# Fitting a minibinder to the face of a four-helix bundle

The binder covers a mostly helical surface on a bacterial four-helix bundle protein, where nonpolar side chains lie among acidic and basic ones. It is a 94-residue minibinder that meets this surface mainly with its second and third helices.

Target sequence: MTELVPMDGHGTHHMAMAPRRRRNLLHQLDVYRCALQLYQAVRRIVSYFPRGEADLRSQMRRASRSVPFNIGEGVGKRGNARAASYEIALGETKEIIVALDCVEIDKLAPFEEVIAAQDLADRCAAMLTKLIGSVDRGRTP

Starting binder sequence: MSEEEIGREIMEALIEEYKDFIKGADEEFKDLDADERFFVTGKAVFDKLGKLYKFIRKNPFLSEDLKREAYLKLRDIRRANQERLMEEVEEEEE

This is the structural model for those sequences.
Amino acid sequence: MTELVPMDGHGTHHMAMAPRRRRNLLHQLDVYRCALQLYQAVRRIVSYFPRGEADLRSQMRRASRSVPFNIGEGVGKRGNARAASYEIALGETKEIIVALDCVEIDKLAPFEEVIAAQDLADRCAAMLTKLIGSVDRGRTP
Amino acid sequence: MSEEEIGREIMEALIEEYKDFIKGADEEFKDLDADERFFVTGKAVFDKLGKLYKFIRKNPFLSEDLKREAYLKLRDIRRANQERLMEEVEEEEE
């Protein structure tokens, strides 16, 4: 939805003075895009795994798909129902964070790809935490 | 200057460029509330990190050890900035 106002510096007013409803939609789009990028990064990372890591590969694939699915579900909800969907997405993101630490320690994928995925997961988790906190404060009923 | 010294100077320049970028983003968006600064500044800072990672990956003057060091140092800076922005959100909540 935010594609109506390009983010490449074209619509500066949409960032500074946007109505609260529009800003909430932009924030939800940001986390959804981040979750999709994380999914893509994880899919690539698990493709490097040796056969002995089939269980980890399966766990990471499941978790990485679950994050954007639950964000998408939450966007269509309000209040506590939205927060509940975001909490599930946050839990799945944290599972991915732990898994990526294991991937880094065991050197299962190229380091630069693992660290970029860690950055995506970190940001996704932080955005979800913020959005859940907004619901708790009654700001996104 | 040795090749190691050249690579280390490049790495340190990238670290300073990122810190300067973060300062510039903070100044550009200083009038936004904490929630919006978290999302807007955070995204700008994150996107810049991706560009620096590409430069590091392709840089012929950085050894694999220096690339690893650069990635880790830049990640730590981004993590600290993310934590700071989140603390500002929480401070507005009282």

All structures and outcomes here are computed predictions, untested by experiment. Each mutant is made from and compared with the parent sequence, meaning the best design up to that point.

## The central face and its charged rim

The first mutant combines p.Asp35Ser, p.Phe39Leu and p.Arg68Leu, and predicted binding is greatly reduced. In the parent sequence, binder Asp35 forms salt bridges with target Lys130 and Arg139, and binder Phe39 rests on target His27, Met127, Lys130 and Leu131. On the third helix, binder Arg68 lies against target Phe111. The mutant has no reliable placement on the target, so the loss cannot be traced to one edit.

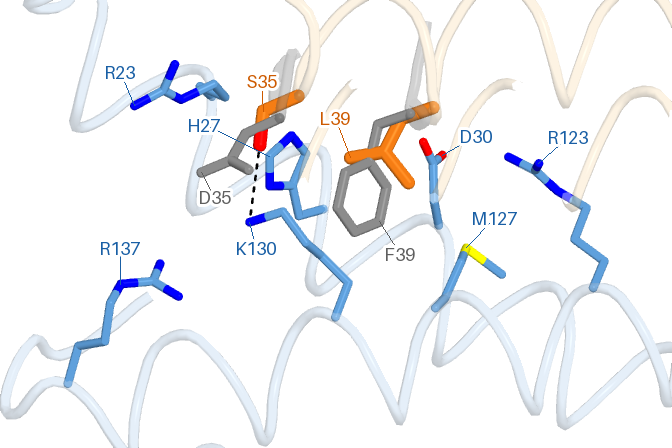
Binder edits p.Phe39Leu and p.Asp35Ser near target His27, Met127 and Lys130, with old side chains in gray, new ones in orange and target residues in blue. Dashes in these pictures mark polar contacts in a single prediction; the text follows the consensus of the predictions, so the two can differ.

With p.Lys43Glu, predicted binding is essentially unchanged. Binder Lys43, on the second helix, only grazes target Asp30 and Arg123, whereas the glutamate forms a salt bridge with target Arg33. With both charges nearby, either sign may find a partner, and the new bridge brings no clear advantage. Lys43 stays.

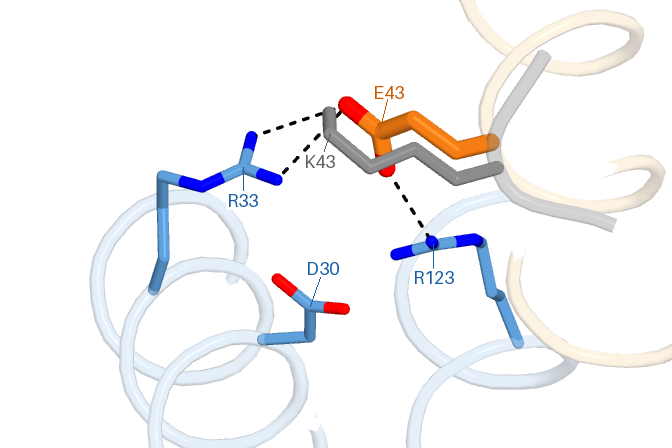
The p.Lys43Glu edit beside target Asp30, Arg33 and Arg123.

A mutant carrying p.Phe46Arg, p.Leu72Phe and p.Glu93Gln is predicted to bind far worse. Originally, binder Phe46 covers target Asp119, Leu120 and Arg123, binder Leu72 touches target Phe111, and binder Glu93 pairs with target Arg137. The edits put charge on one packing site, enlarge another and neutralize a salt bridge partner. Any could contribute, and no dependable pose emerges to distinguish them.

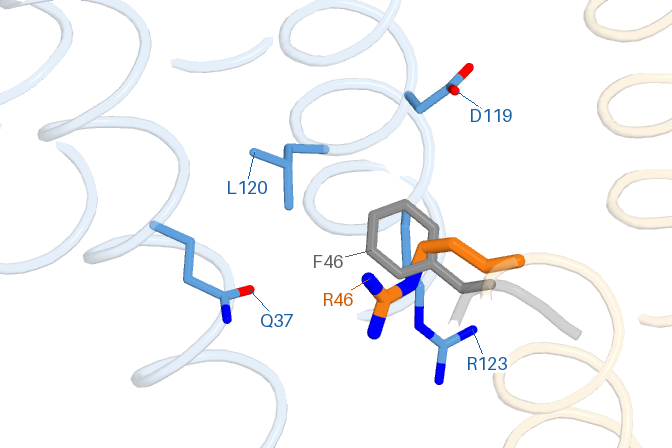
The p.Phe46Arg edit with target Asp119, Leu120 and Arg123.

Together, p.Phe39Met, p.Arg68Gln and p.Arg75Val make a poorer predicted binder. In the parent sequence, binder Arg75 forms a salt bridge with target Glu104, hydrogen-bonds to target Gln118 and leans on target Ile115. Valine can supply neither polar interaction. The mutant docks differently: binder Met39 lies on target Tyr39 and Gln40, binder Gln68 brushes target Arg21, and binder Val75 meets the target's own Val75. The original anchoring seems weakened, though the edits cannot be judged separately.

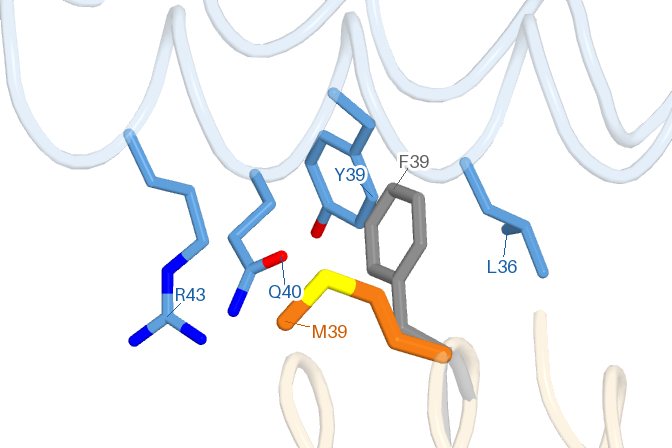
The p.Phe39Met edit near target Leu36, Tyr39, Gln40 and Arg43, with the old binder laid onto the new pose.

Predicted binding is sharply reduced by p.Phe39Ile, p.Phe46Ser and p.Arg78Lys. Two aromatic rings leave the binder's second helix, and binder Arg78, which bridges target Asp119 and Asp122, becomes a lysine. Lysine keeps the charge but lacks arginine's broad hydrogen-bonding group. Lost packing is a plausible cause, but the model settles on no convincing complex. The starting design remains the parent sequence.

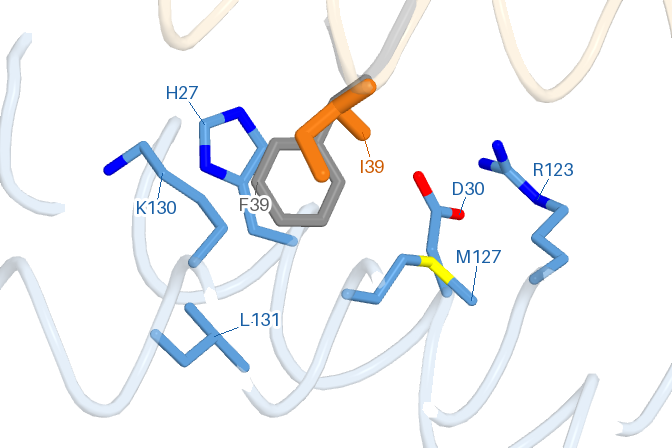
The p.Phe39Ile edit near target His27, Met127 and Leu131, with the mutant laid onto the earlier design's pose.

## Around target His27 and Met127

With p.Phe39Trp alone, predicted binding is improved. Like phenylalanine, the binder's tryptophan packs against target His27, Met127, Lys130 and Leu131, and it adds a hydrogen bond to His27. A larger ring system with an NH donor probably suits this partly nonpolar, partly polar patch. Elsewhere, the backbone of binder Gly42 gains a hydrogen bond to target Arg123, while binder Glu93 stops packing on target Arg137. This mutant becomes the parent sequence.

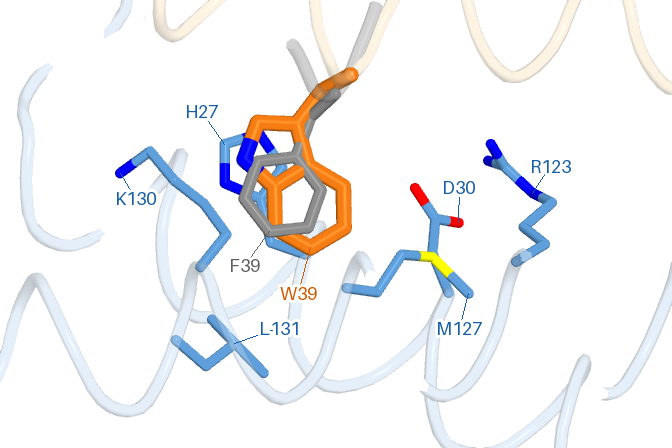
The p.Phe39Trp edit among target His27, Met127, Lys130 and Leu131.

The pair p.Glu36Lys and p.Leu49Met is predicted to bind worse. Binder Glu36 forms a salt bridge with target Arg23, and lysine replaces that attraction with a nearby like charge. Binder Met49 packs on target Asp119, which leucine scarcely reaches, but binder Arg57 loses its salt bridge to target Glu112. Repulsion is the likeliest explanation, although neither edit is tested alone. Both are dropped.

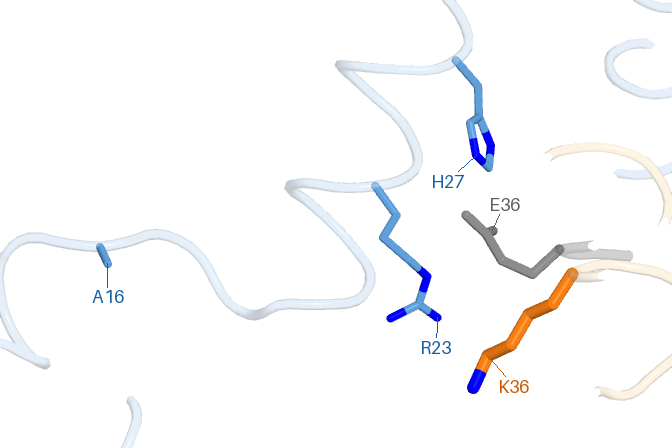
The p.Glu36Lys edit beside target Arg23 and His27.

Combining p.Phe38Arg, p.Leu72Arg and p.Gln82His gives a much poorer predicted binder. In the parent sequence, binder Phe38 sits on target Ala126, Met127 and Lys130, and binder Leu72 on target Phe111. Binder Gln82 touches target Ala126 and hydrogen-bonds to the backbone of target Asp122. Putting charge at two nonpolar contacts may be costly, but without a credible pose this remains a guess.

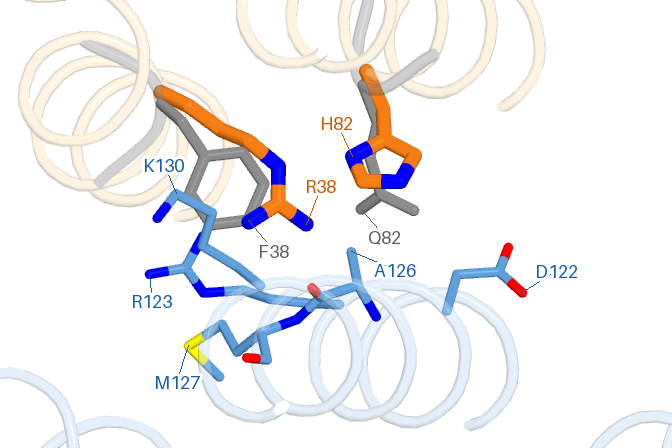
The p.Phe38Arg and p.Gln82His edits near target Asp122, Ala126, Met127 and Lys130, with the mutant laid onto the earlier design's pose.

## Along the binder's second helix

Predicted binding is reduced when p.Phe46Leu accompanies p.Tyr53Ile. Binder Tyr53 spans target Ile115, Ala116 and Asp119 and hydrogen-bonds to Asp119, while the shorter isoleucine reaches only Ala116. Binder Leu46 keeps target Asp119 and Arg123 but loses Leu120. Target Arg123 exchanges its hydrogen bond to the backbone of binder Gly42 for bonds to those of Phe38 and Trp39, and the bridge from binder Arg57 to target Glu112 is lost. The missing tyrosine is the stronger suspect, since more contact disappears there. Neither edit is kept.

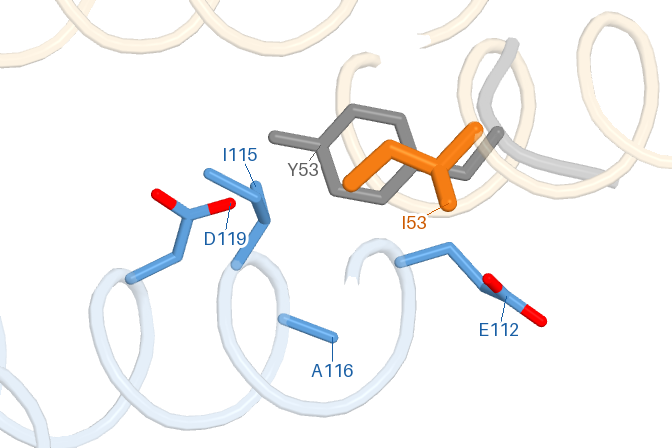
The p.Tyr53Ile edit facing target Ile115, Ala116 and Asp119.

The single edit p.Phe38Tyr greatly reduces predicted binding. The binder's tyrosine hydrogen-bonds to the backbone of target Ala126 and still touches Lys130, but no longer packs on Ala126 or Met127. Binder Gln82 also loses its hydrogen bond to the backbone of target Asp122, and binder Met86 loses contact with target Thr129. The added hydroxyl apparently displaces the ring and disturbs the neighbouring helix, costing more than its hydrogen bond repays. Phe38 stays.

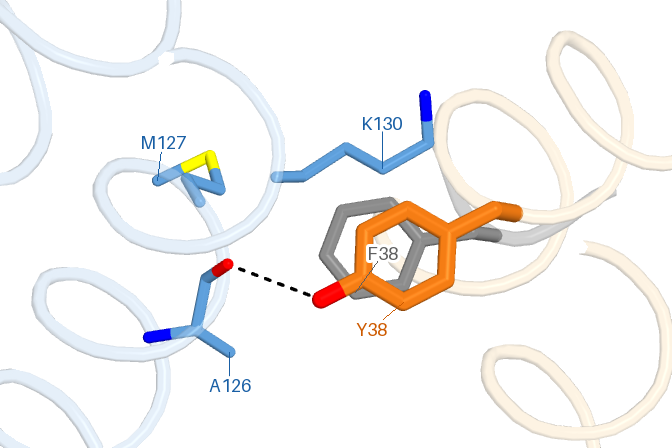
The p.Phe38Tyr edit against target Ala126, Met127 and Lys130.

The p.Phe46Lys mutant is a poorer predicted binder. Binder Lys46 hydrogen-bonds to target Gln37 and gives up the ring's packing on target Asp119, Leu120 and Arg123. The backbone hydrogen bond to target Arg123 shifts from binder Gly42 to Trp39, and binder Tyr71 gains a hydrogen bond to target Glu112. These do not compensate, which suggests that the site favors nonpolar packing despite its charged surroundings. The edit is discarded.

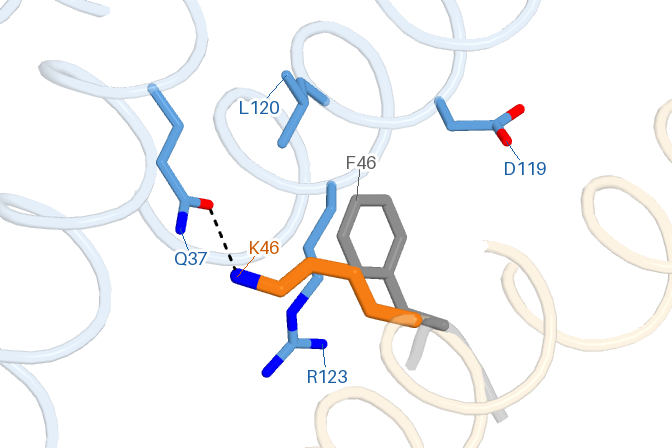
The p.Phe46Lys edit among target Gln37, Asp119, Leu120 and Arg123.

With p.Trp39Asn and p.Gln82Trp, the design is predicted to bind far worse. Binder Asn39 hydrogen-bonds to target Lys130, but the tryptophan's broad packing and its bond to target His27 are gone. Binder Trp82 keeps contact with target Ala126 without glutamine's hydrogen bond. Binder Glu36 loses its bridge to target Arg23, while binder Glu93 regains packing on target Arg137. Uncovering the patch under Trp39 probably matters most, though both edits may contribute. Neither is retained.

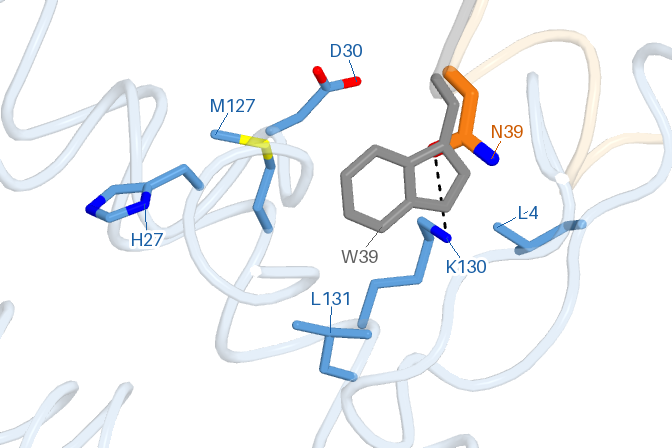
The p.Trp39Asn edit near target His27, Met127, Lys130 and Leu131.

## The third helix over target Ala126

Pairing p.Gln82Leu with p.Val89Ala yields a better predicted binder. Binder Leu82 trades the hydrogen bond to the backbone of target Asp122 for packing on that residue, and still touches target Ala126. Binder Ala89 contacts target Lys130, as valine does, and binder Glu93 again packs on target Arg137. A medium-sized nonpolar side chain may fit well beside the target's small alanine, but the gain belongs to the pair. Both edits enter the parent sequence.

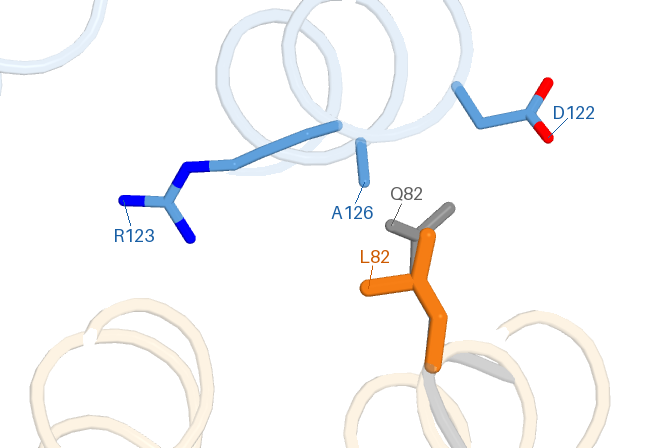
The p.Gln82Leu edit beside target Asp122, Arg123 and Ala126.

After p.Met86Tyr, predicted binding is about the same. Binder Met86 touches target Ala126, Thr129 and Lys130, and tyrosine keeps Thr129 and Lys130. Target Lys130 gains a salt bridge with binder Glu90 and loses contact with binder Ala89. These changes seem to balance, and Met86 stays.

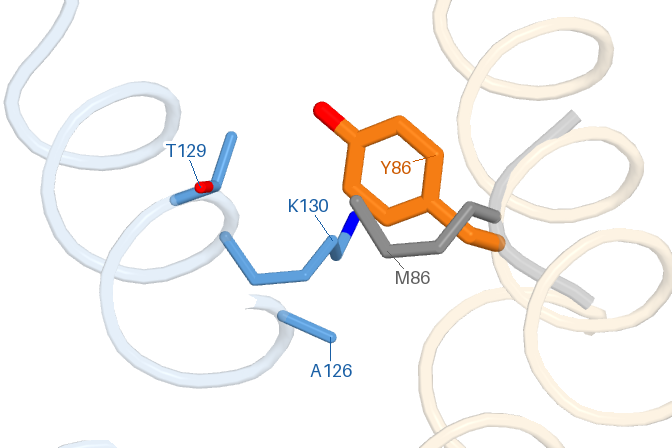
The p.Met86Tyr edit over target Ala126, Thr129 and Lys130.

## From target Phe111 back to Lys130

A mutant with p.Leu49Tyr and p.Arg57Lys shows greatly reduced predicted binding. Binder Tyr49 packs on target Asp119, which leucine only skims, and binder Lys57 is as marginal to target Glu112 as arginine is. The larger change is at unedited binder Tyr53, which moves onto target Glu112 and loses its packing on Ile115 and Asp119, along with its hydrogen bond to Asp119. The new ring, one turn away, probably crowds it out. Both edits are dropped.

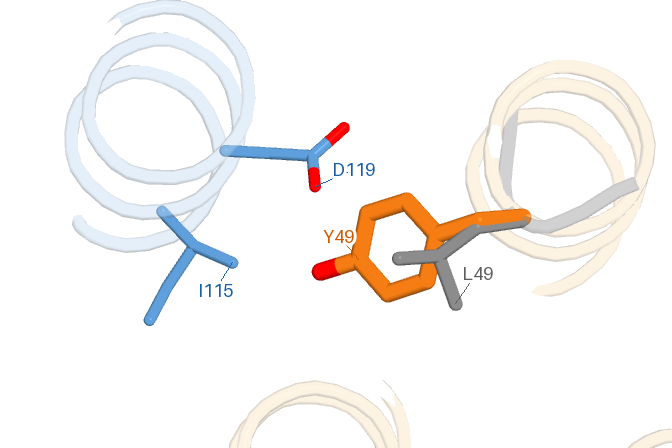
The p.Leu49Tyr edit near target Ile115 and Asp119.

Predicted binding is effectively unchanged by p.Arg68Glu. Arginine and glutamate at this third-helix position of the binder both rest on target Phe111, so the contact probably depends more on the side chain's carbon stem than on its charge. The parent sequence keeps Arg68.

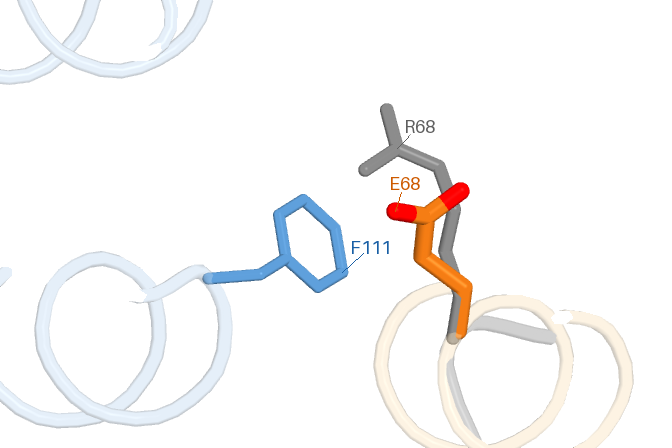
The p.Arg68Glu edit against target Phe111.

The combination of p.Asp35Val, p.Val40Ala and p.Phe46Leu is predicted to bind better. Binder position 35 gives up its salt bridge to target Lys130, and neither Val35 nor either residue at position 40 makes lasting target contact. Binder Leu46 packs on target Asp119 and Arg123 but not Leu120. Binder Trp39 gains packing on target Asp30 and a backbone hydrogen bond to target Arg123, while binder Ala89 leaves target Lys130.

The second helix may sit more snugly, but the contacts do not show which edit is responsible. Leu46 is evidently tolerated here, which adds to the suspicion that losing Tyr53 harms the earlier mutant with this leucine. All three edits are carried forward.

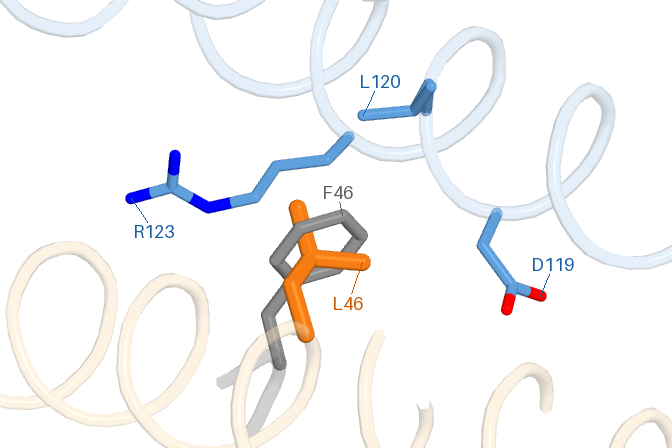
The p.Phe46Leu edit with target Asp119, Leu120 and Arg123.

## The whole interface

This mutant is the best design overall, with a confidently modelled interface and predicted binding greatly improved over the start. It carries p.Asp35Val, p.Phe39Trp, p.Val40Ala, p.Phe46Leu, p.Gln82Leu and p.Val89Ala.

Final binder sequence: MSEEEIGREIMEALIEEYKDFIKGADEEFKDLDAVERFWATGKAVLDKLGKLYKFIRKNPFLSEDLKREAYLKLRDIRRANLERLMEEAEEEEE

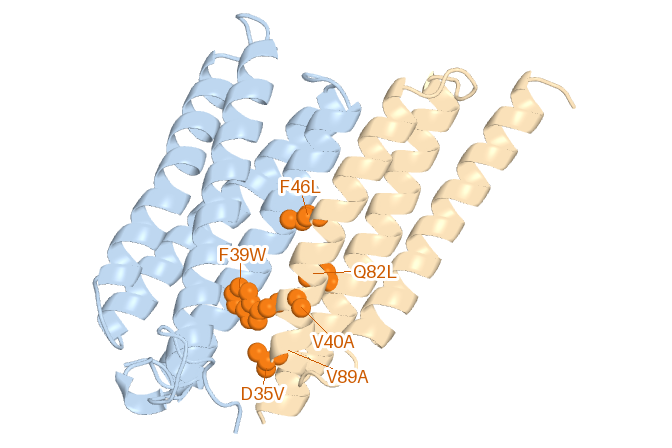
The whole final complex, with the target in pale blue, the binder in pale orange and side chains that differ from the start as orange spheres.

The predictions favor tryptophan at binder position 39, covering target His27, Met127 and Leu131 with a hydrogen bond to His27, and phenylalanine at position 38 over target Ala126 and Met127. Single edits support both choices. They also favor a nonpolar side chain at position 46 and, on evidence from combined edits, an undisturbed Tyr53 reaching target Asp119 and leucine at position 82.

Around this core, the favored designs keep complementary charges: binder Asp33 and Glu36 opposite target Arg23, binder Arg75 opposite target Glu104, binder Arg78 and Arg79 by the target's Asp119 and Asp122 patch, and binder Glu93 opposite target Arg137. Binder Tyr71 and Leu72 cover target Phe111. None of these is varied alone. Binder positions 43, 68 and 86 each tolerate a substitution, and the salt bridge from position 35 appears dispensable.

The predictions disfavor tyrosine at binder position 38 and lysine at 46. Less certainly, they disfavor smaller side chains at 39, a positive charge at 36 and a bulky ring at 49. On this surface, a new hydrogen bond seems worthwhile only when the packing around it survives.